# Mutating a nanobody against an FtsJ domain protein

The target was a ribosomal RNA methyltransferase FtsJ domain-containing protein from Actinomycetota.

Target sequence: MQLVTADLSFISITRVLPALIRACEQGGHLVLLVKPQFEAGKAEVSKGHGVITDPAIHDRVRQEVHSALIATGCDVLGWIDSPITGGDGNREFLVHATTDRPGFPA

Starting nanobody, numbered sequentially along the chain: QVQLVESGGGLVQAGGSLKVSCAASGRTIKNYALAWFRQAPGKEREFVSGILVIGLAFYADSVKGRFTISRDNTKNTVSLQMDSLKPEDTAVYYCAAVSRGEGLIQEAEEFDYWGQGTQVTVSS

Backbone model:
């Protein structure tokens, strides 16, 4: 079972998904750290001085990353609220997905 | 449909240990994320621990270091080893399963299948 993990800064994870998926074997797993401060718009990030605390923005970020994973052919298996917060208080999330496994057993 | 049945609850003294288990039937659990939740009298059901298909485990802060979740796909079970028990751990413990999640696995609303629970009581 192949597992690809990514923890990126200063770039949206959605911009690198094609490369991450190419690195992952068919039927492999991805566990990706999603950082709302690097997914949200510049104005939203500036309002909070680099910290995203608004739950609606957190929800939108997760939905956008979820949709990007689906569009690249992944199945999303679950989301995890990361128990580790940055020193600035940013909430981060993990997403667990698998590649090219349509019909992954329920 | 997967059916879940918890067992192993009981009365234990503070500082003691107890293992609760959840047996699944109907389908293999190998493709499910699994979790334990608990509910104390007068409180909302709260996340205790979860384990992904890939074996990665997560814990609520209140139990981290004391509880260990494990899965056995051969026996079709998920277990929670509870060490250093405190009176505040007294609750009904529920196991839960989901194969695909759109939201957070720490939230009870994300789980499709639930057991009926097993009581754990920790006396001082």
């Amino acid at each position: 079972m192949q597992l690809v993990t990514a923890d990126l800064s200063f770039i949206s994870i959605t911009r690198v998904l094609p490369a991450l998926i190419r690195a992952c074997e068919q039927g492999g797993h991805l566990v990706l750290l999603v950082k709302p401060q690097f997914e949200a718009g510049k104005a939203e990030v500036s309002k909070g001085h680099g910290v995203i605390t608004d739950p609606a923005i957190h929800d939108r970020v997760r939905q956008e990353v979820h949709s990007a994973l689906i569009a690249t052919g992944c199945d999303v298996l679950g989301w995890i609220d990361s128990p580790i917060t940055g020193g600035d208080g940013n909430r981060e999330f993990l997403v667990h997905a698998t590649t090219d496994r349509p019909g992954f057993p329920a | 449909q997967v059916q879940l049945v918890e067992s192993g609850g009981g009365l234990v003294q503070a500082g003691g240990s107890l293992k609760v288990s959840c047996a699944a039937s109907g389908r293999t659990i190998k493709n499910y994320a699994l979790a334990w939740f608990r509910q104390a009298p007068g409180k909302e059901r709260e996340f205790v621990s979860g384990i992904l298909v890939i074996g990665l485990a997560f814990y609520a802060d209140s139990v981290k270091g004391r509880f260990t979740i494990s899965r056995d796909n051969t026996k079709n079970t998920v277990s929670l080893q509870m060490d250093s028990l405190k009176p505040e751990d007294t609750a009904v413990y529920y196991c839960a399963a989901v194969s695909r999640g759109e939201g957070l696995i720490q939230e009870a609303e994300e789980f499709d299948y639930w057991g009926q629970g097993t009581q754990v009581t920790v006396s001082s």

All structures and binding effects described here were computed rather than measured.

## Step 1: G101S

When G101S was put into the binder's CDR3, predicted affinity rose sharply. Glycine had only grazed the target, whereas serine formed backbone-to-backbone hydrogen bonds with target strand residues L77 and G78. Being less flexible, serine probably steadied the loop in a shape suited to strand pairing. The mutation was carried forward.

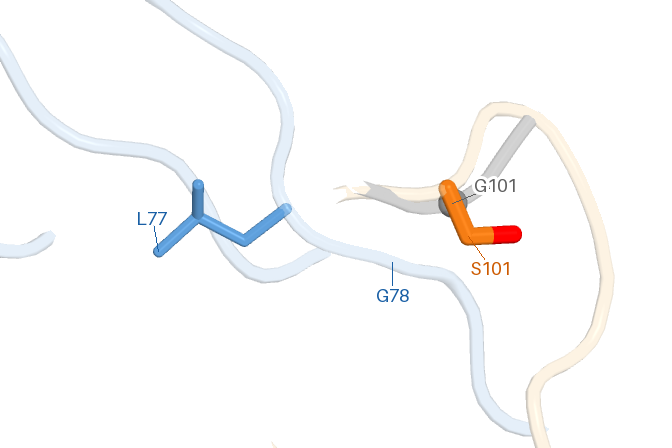
G101S beside target L77 and G78, with the old side chain gray, the new one orange and target residues blue. Each close-up shows one of several predicted models, with close polar atoms joined by dashes; only those that persist from model to model count as bonds in the text.

## Step 2: S99T

With S99T in CDR3, affinity was expected to stay put. Both side chains merely brushed target L77. Binder N31 lost its packing on target F104, and binder L104 on target R62, at no evident cost. S99 was retained.

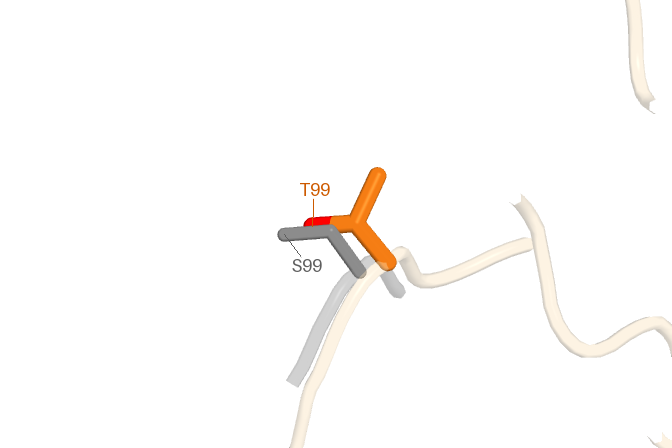
S99T, with no target residue near enough to be drawn.

## Step 3: N31Y

According to the model, N31Y in CDR1 likely had little effect on binding. Asparagine had rested against target F104, and tyrosine reached target G103 as well. Covering more of this target segment brought no apparent benefit, and the mutation was dropped.

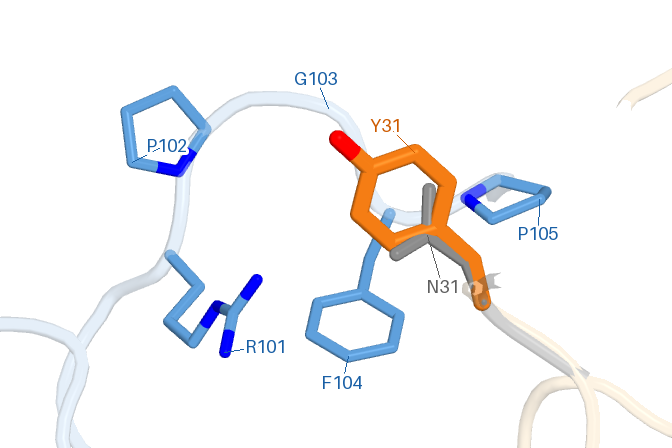
N31Y beside target residues R101 to P105.

## Step 4: R27Y

When R27Y was introduced into CDR1, predicted affinity held. Arginine had skimmed target P105 and A106, while tyrosine found no lasting contact, and binder N31 left target F104. The target's C-terminal tail thus seemed to contribute little. R27 stayed.

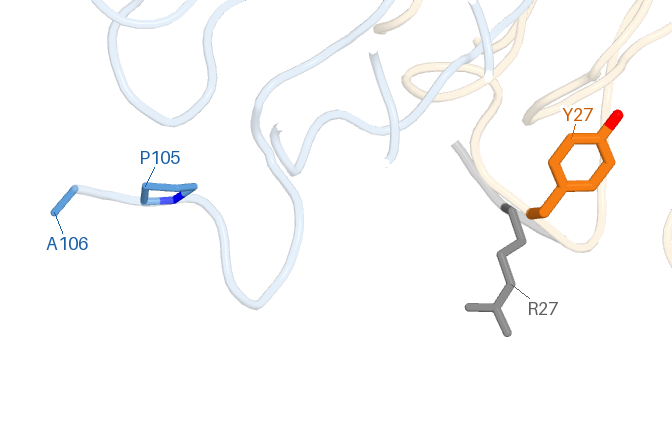
R27Y beside target P105 and A106.

## Step 5: L52I/I54A/I105L

With L52I/I54A/I105L, affinity was expected to remain about level. In CDR2, I52 kept target H96 but lost I80, and A54 traded target M1, L3 and H29 for H96, while binder V53 picked up H29. In CDR3, L105 shifted its packing from target I80 to G78 and preserved the backbone hydrogen bond with W79. Gains and losses may have balanced, and the set was not kept.

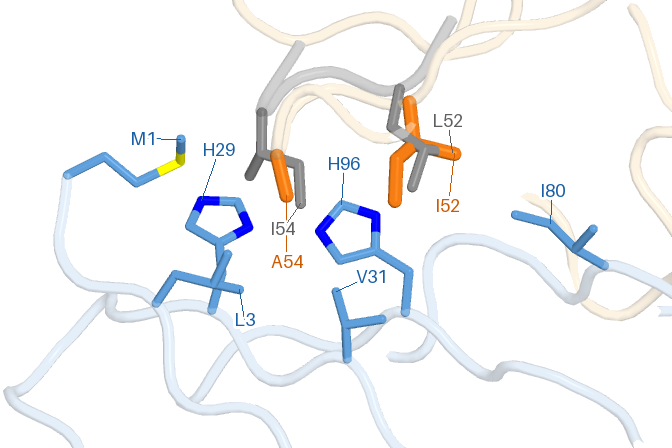
I54A and L52I among target M1, L3, H29, V31, I80 and H96.

## Step 6: S99K/G103P/L104I

The model indicated that S99K/G103P/L104I in CDR3 greatly diminished binding. No reliable complex emerged, so only the old contacts offered clues. Binder G103 had shared a backbone hydrogen bond with target W79, and L104 had lain against target R62, W79, I80, D81 and F93. Proline and a β-branched isoleucine might have distorted this segment, though K99 could also have contributed. All were discarded.

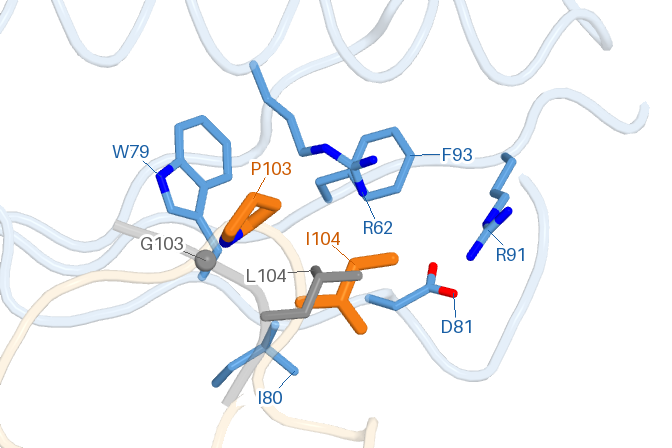
L104I and G103P near target R62, W79, I80, D81 and F93.

## Step 7: S101M

When S101M was put into the binder, predicted affinity fell steeply. Serine had paired with the backbone of target L77 and G78, but the methionine variant could not be placed with confidence. So close an approach of the two backbones probably left no room for a long side chain. S101 remained.

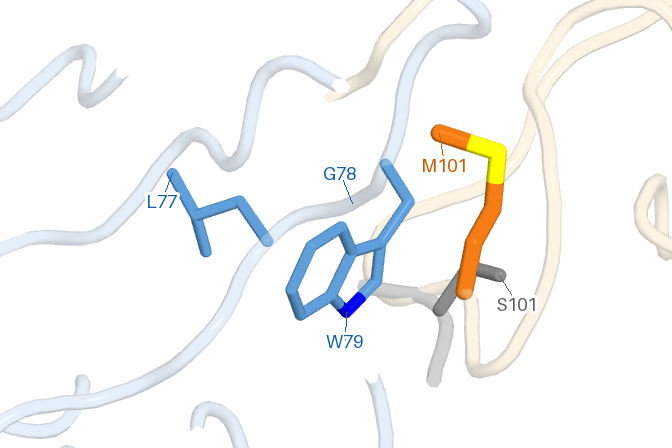
S101M beside target L77, G78 and W79.

## Step 8: L52V/S99D/I105V

With L52V/S99D/I105V, a large decrease in affinity was expected, and the binding geometry was uncertain. Binder L52 and I105 had both leaned on target I80, and L52 also on H96. Shorter valines may have fallen short of this surface, or the new charge at binder position 99 may have been unfavorable. The set was rejected.

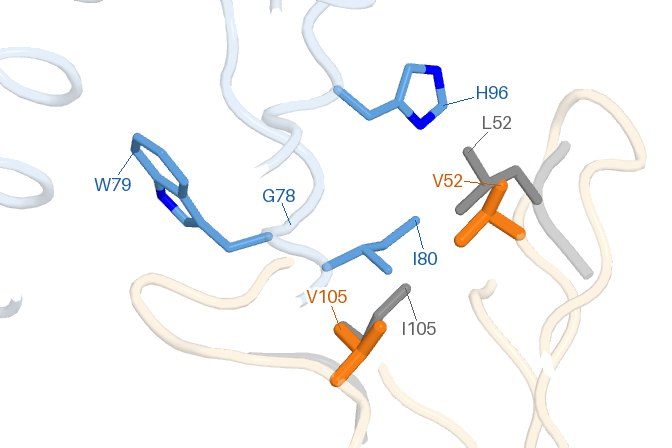
I105V and L52V near target G78, W79, I80 and H96.

## Step 9: Y32I/E102L/I105F

By the model's account, Y32I/E102L/I105F likely weakened binding. CDR1 position 32 had no stable contact before or after. Binder E102 had packed against target H66, which leucine only grazed. F105 moved from target I80 to L77 and G78 while keeping its backbone bond with W79. Binder S101 lost its hydrogen bond with target G78, and binder L104 its contact with target R62, suggesting that the bulky ring might have displaced the loop. None of the mutations was kept.

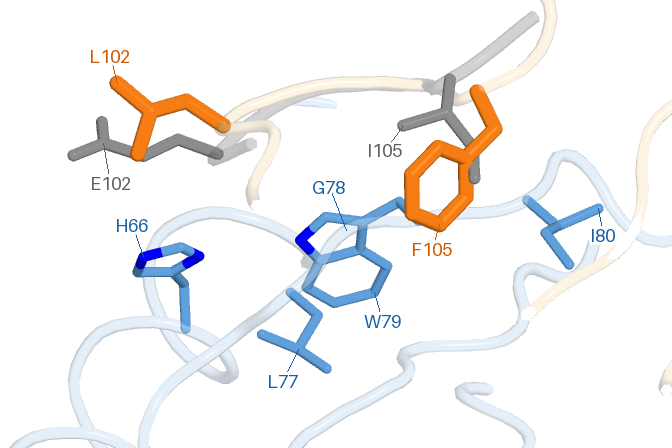
I105F and E102L near target H66 and L77 to I80.

## Step 10: L56M/E102S/I105L

When L56M/E102S/I105L was introduced, predicted affinity rose. In CDR2, L56 had made no lasting contact, whereas the longer, flexible methionine reached the hydrophobic target residue V31. S102 gave up close packing against target H66, and L105 moved from target I80 to G78 with its backbone bond to W79 intact.

The V31 contact was a plausible source of the gain, but no variant isolated it. All three mutations joined G101S in the best design so far.

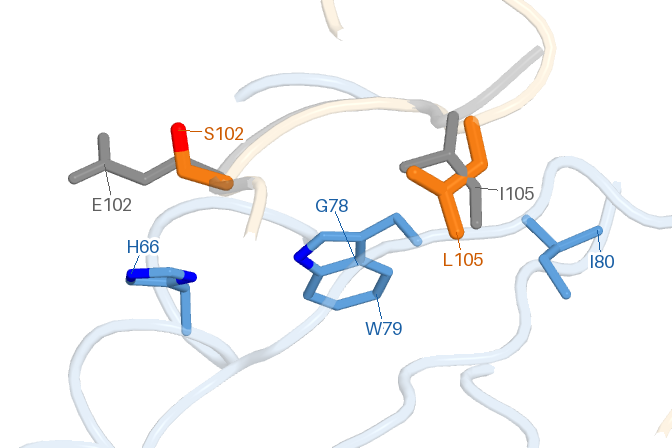
I105L and E102S near target H66, G78, W79 and I80.

## Step 11: F58V

With F58V in CDR2, affinity was expected to decrease. Both residues touched target I80, so the contacts alone did not explain the loss. The broad aromatic ring may have covered that nonpolar side chain more fully. F58 was retained.

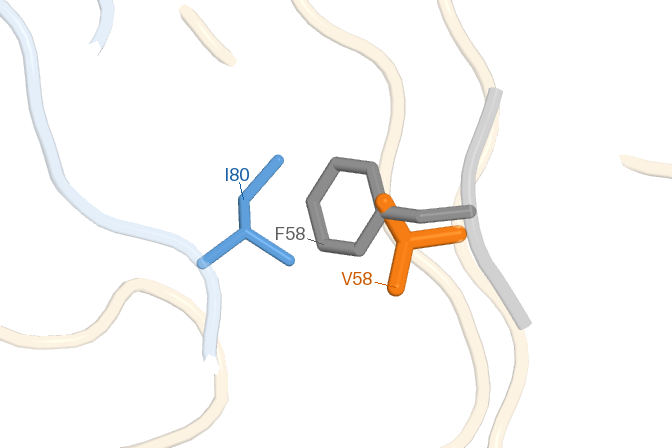
F58V beside target I80.

## Step 12: R100K/S102Y/G103L

According to the model, R100K/S102Y/G103L in CDR3 likely caused a large loss of binding. K100 preserved the salt bridge with target D75 but lost arginine's packing on L77. Y102 settled against target H66, yet the backbone bonds from binder position 103 to target W79 and from binder S101 to target G78 disappeared. Frayed strand pairing probably outweighed the added packing, and the set was dropped.

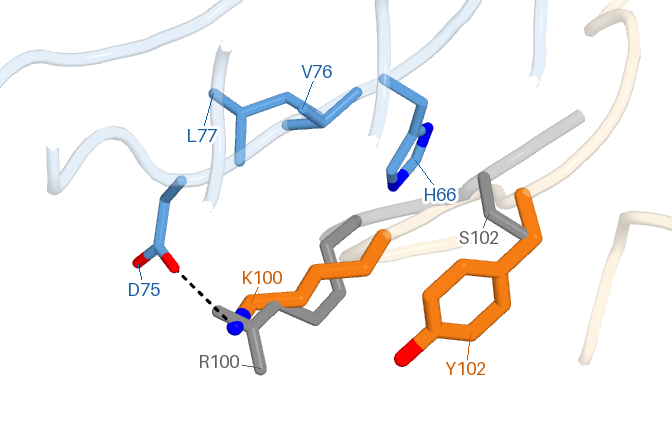
R100K and S102Y near target H66, D75, V76 and L77.

## Step 13: L105P

When L105P was put into CDR3, predicted affinity dropped sharply, and no dependable pose was found. Leucine had rested on target G78 and paired with the backbone of W79. Proline lacks an amide hydrogen and restricts the chain, so it probably broke that pairing. L105 stayed.

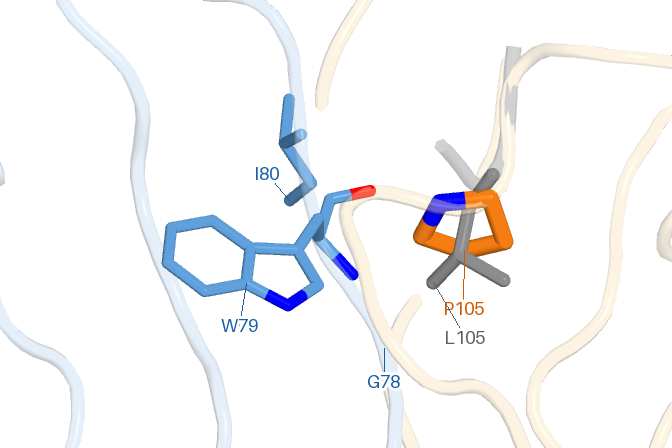
L105P laid onto the earlier design's pose, beside target G78, W79 and I80.

## Step 14: F58L/R100H/G103E

With F58L/R100H/G103E, affinity was expected to decrease greatly, and the complex could not be modelled reliably. The original residues had engaged target I80, D75 and L77, and the W79 backbone. Histidine, shorter than arginine and mostly neutral, would probably have been a poor partner for D75, although any of the mutations could have done harm. None was carried forward.

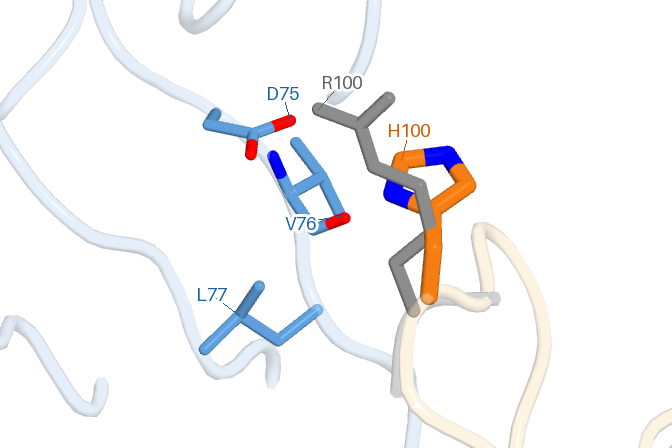
R100H laid onto the earlier design's pose, beside target D75, V76 and L77.

## Step 15: S102P/Q106R/E107T

The model suggested that S102P/Q106R/E107T in CDR3 left binding about the same. The backbone of binder P102 gained a hydrogen bond to target W79. Q106 had packed against target I80 and D81 and bonded to the D81 backbone; arginine instead formed a salt bridge with D81, but sat near the like charge of target R91. Binder position 107 remained without stable contact.

Elsewhere, binder I54 gained target H96, while binder L52 and L104 lost target I80 and D81, respectively. These exchanges apparently cancelled, and the best design so far stood.

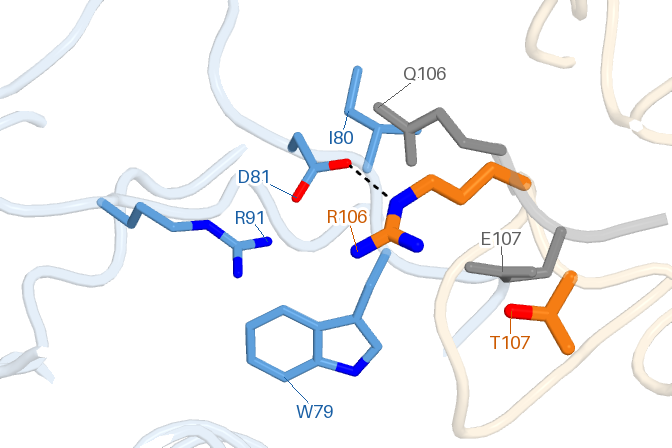
Q106R and E107T near target W79, I80, D81 and R91.

## Step 16: F58L/Y59K/G103R

When F58L/Y59K/G103R was introduced, predicted affinity fell heavily, leaving no trustworthy pose. Binder Y59, in CDR2, had made no steady contact. Likelier causes were the loss of the aromatic ring over target I80 and a large side chain where glycine had paired with target W79. The set was discarded.

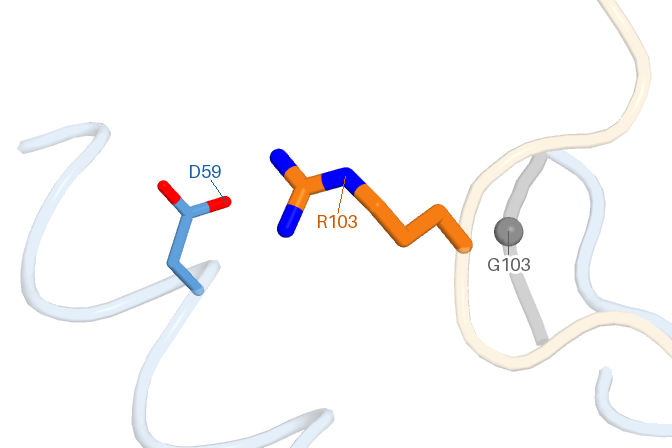
G103R with target D59.

## Step 17: L52T/S101Y/S102N

With L52T/S101Y/S102N, a steep decline in affinity was expected, and the binder's placement was unresolved. Tyrosine at 101 may have obstructed pairing with target L77 and G78, as proposed for methionine. The small, polar T52 might also have covered target I80 and H96 poorly. The effects could not be separated, and none of the mutations was kept.

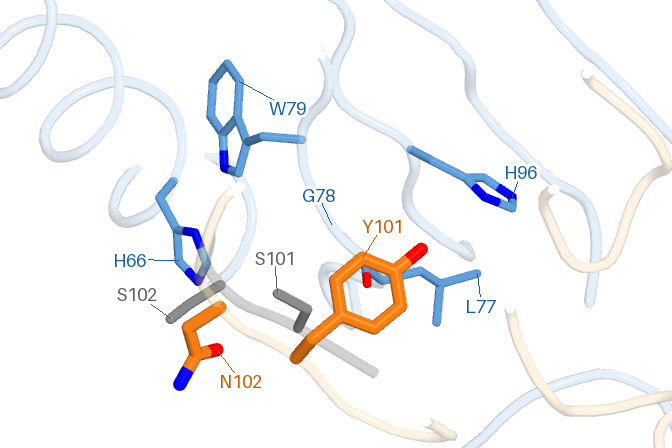
S101Y and S102N near target H66, L77, G78, W79 and H96.

## Step 18: M56V/Y59K/G103L

By the model's account, M56V/Y59K/G103L likely weakened binding severely. V56 lost methionine's contact with target V31, K59 found no partner, and binder I54 gained target H96. L103 kept the backbone bond with target W79, so the contacts did not fully explain so large a loss. Replacing glycine may have strained the loop. The set was rejected.

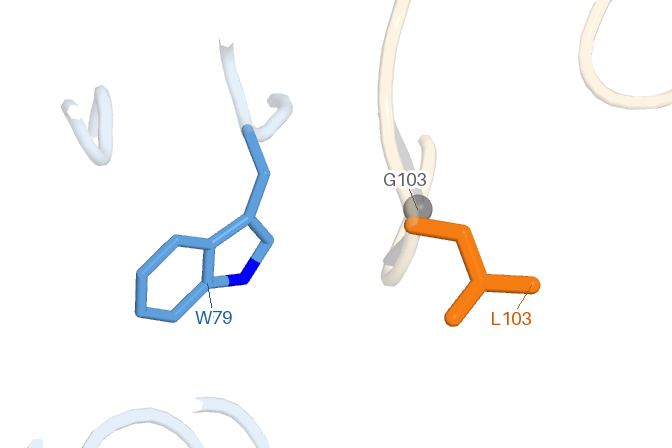
G103L beside target W79.

## The final design and what the target wants

The best design overall was G101S/L56M/E102S/I105L. It had a confidently modelled interface and was predicted to bind far better than the starting nanobody.

Final sequence: QVQLVESGGGLVQAGGSLKVSCAASGRTIKNYALAWFRQAPGKEREFVSGILVIGMAFYADSVKGRFTISRDNTKNTVSLQMDSLKPEDTAVYYCAAVSRSSGLLQEAEEFDYWGQGTQVTVSS

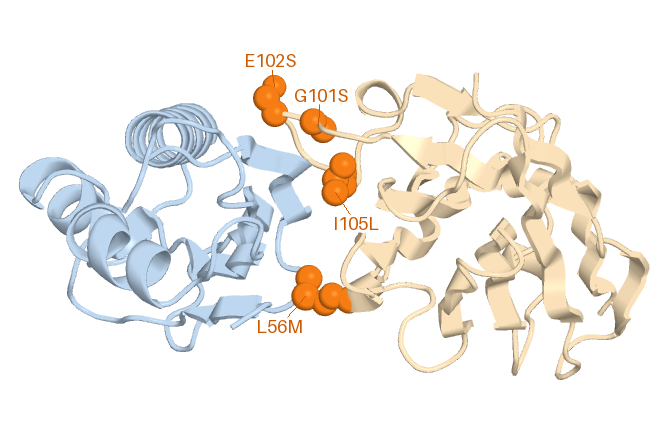
The whole final complex, with the target pale blue, the binder pale orange and side chains that differ from the start as orange spheres.

The predictions favored a CDR3 that paired its backbone with the target strand from L77 to W79, through binder positions 101, 103 and 105. Serine at 101 gave the only gain traceable to a single mutation. Glycine was preferred at 103, and either leucine or isoleucine suited 105. Around this pairing, binder R100 supplied a positive charge for target D75, L104 a hydrophobic side chain against target R62 and W79 to D81, and Q106 a hydrogen bond to the D81 backbone.

In CDR2, the favored side chains were nonpolar: L52 against target I80 and H96, I54 against L3 and H29, M56 against V31, and the aromatic F58 against I80. Binder positions 27, 31 and 102 appeared more permissive.

The predictions argued against bulk at binder position 101, proline at 105 and shrinking F58. They also cautioned against replacing binder G103, since every variant that did so fared far worse, although each carried other mutations too.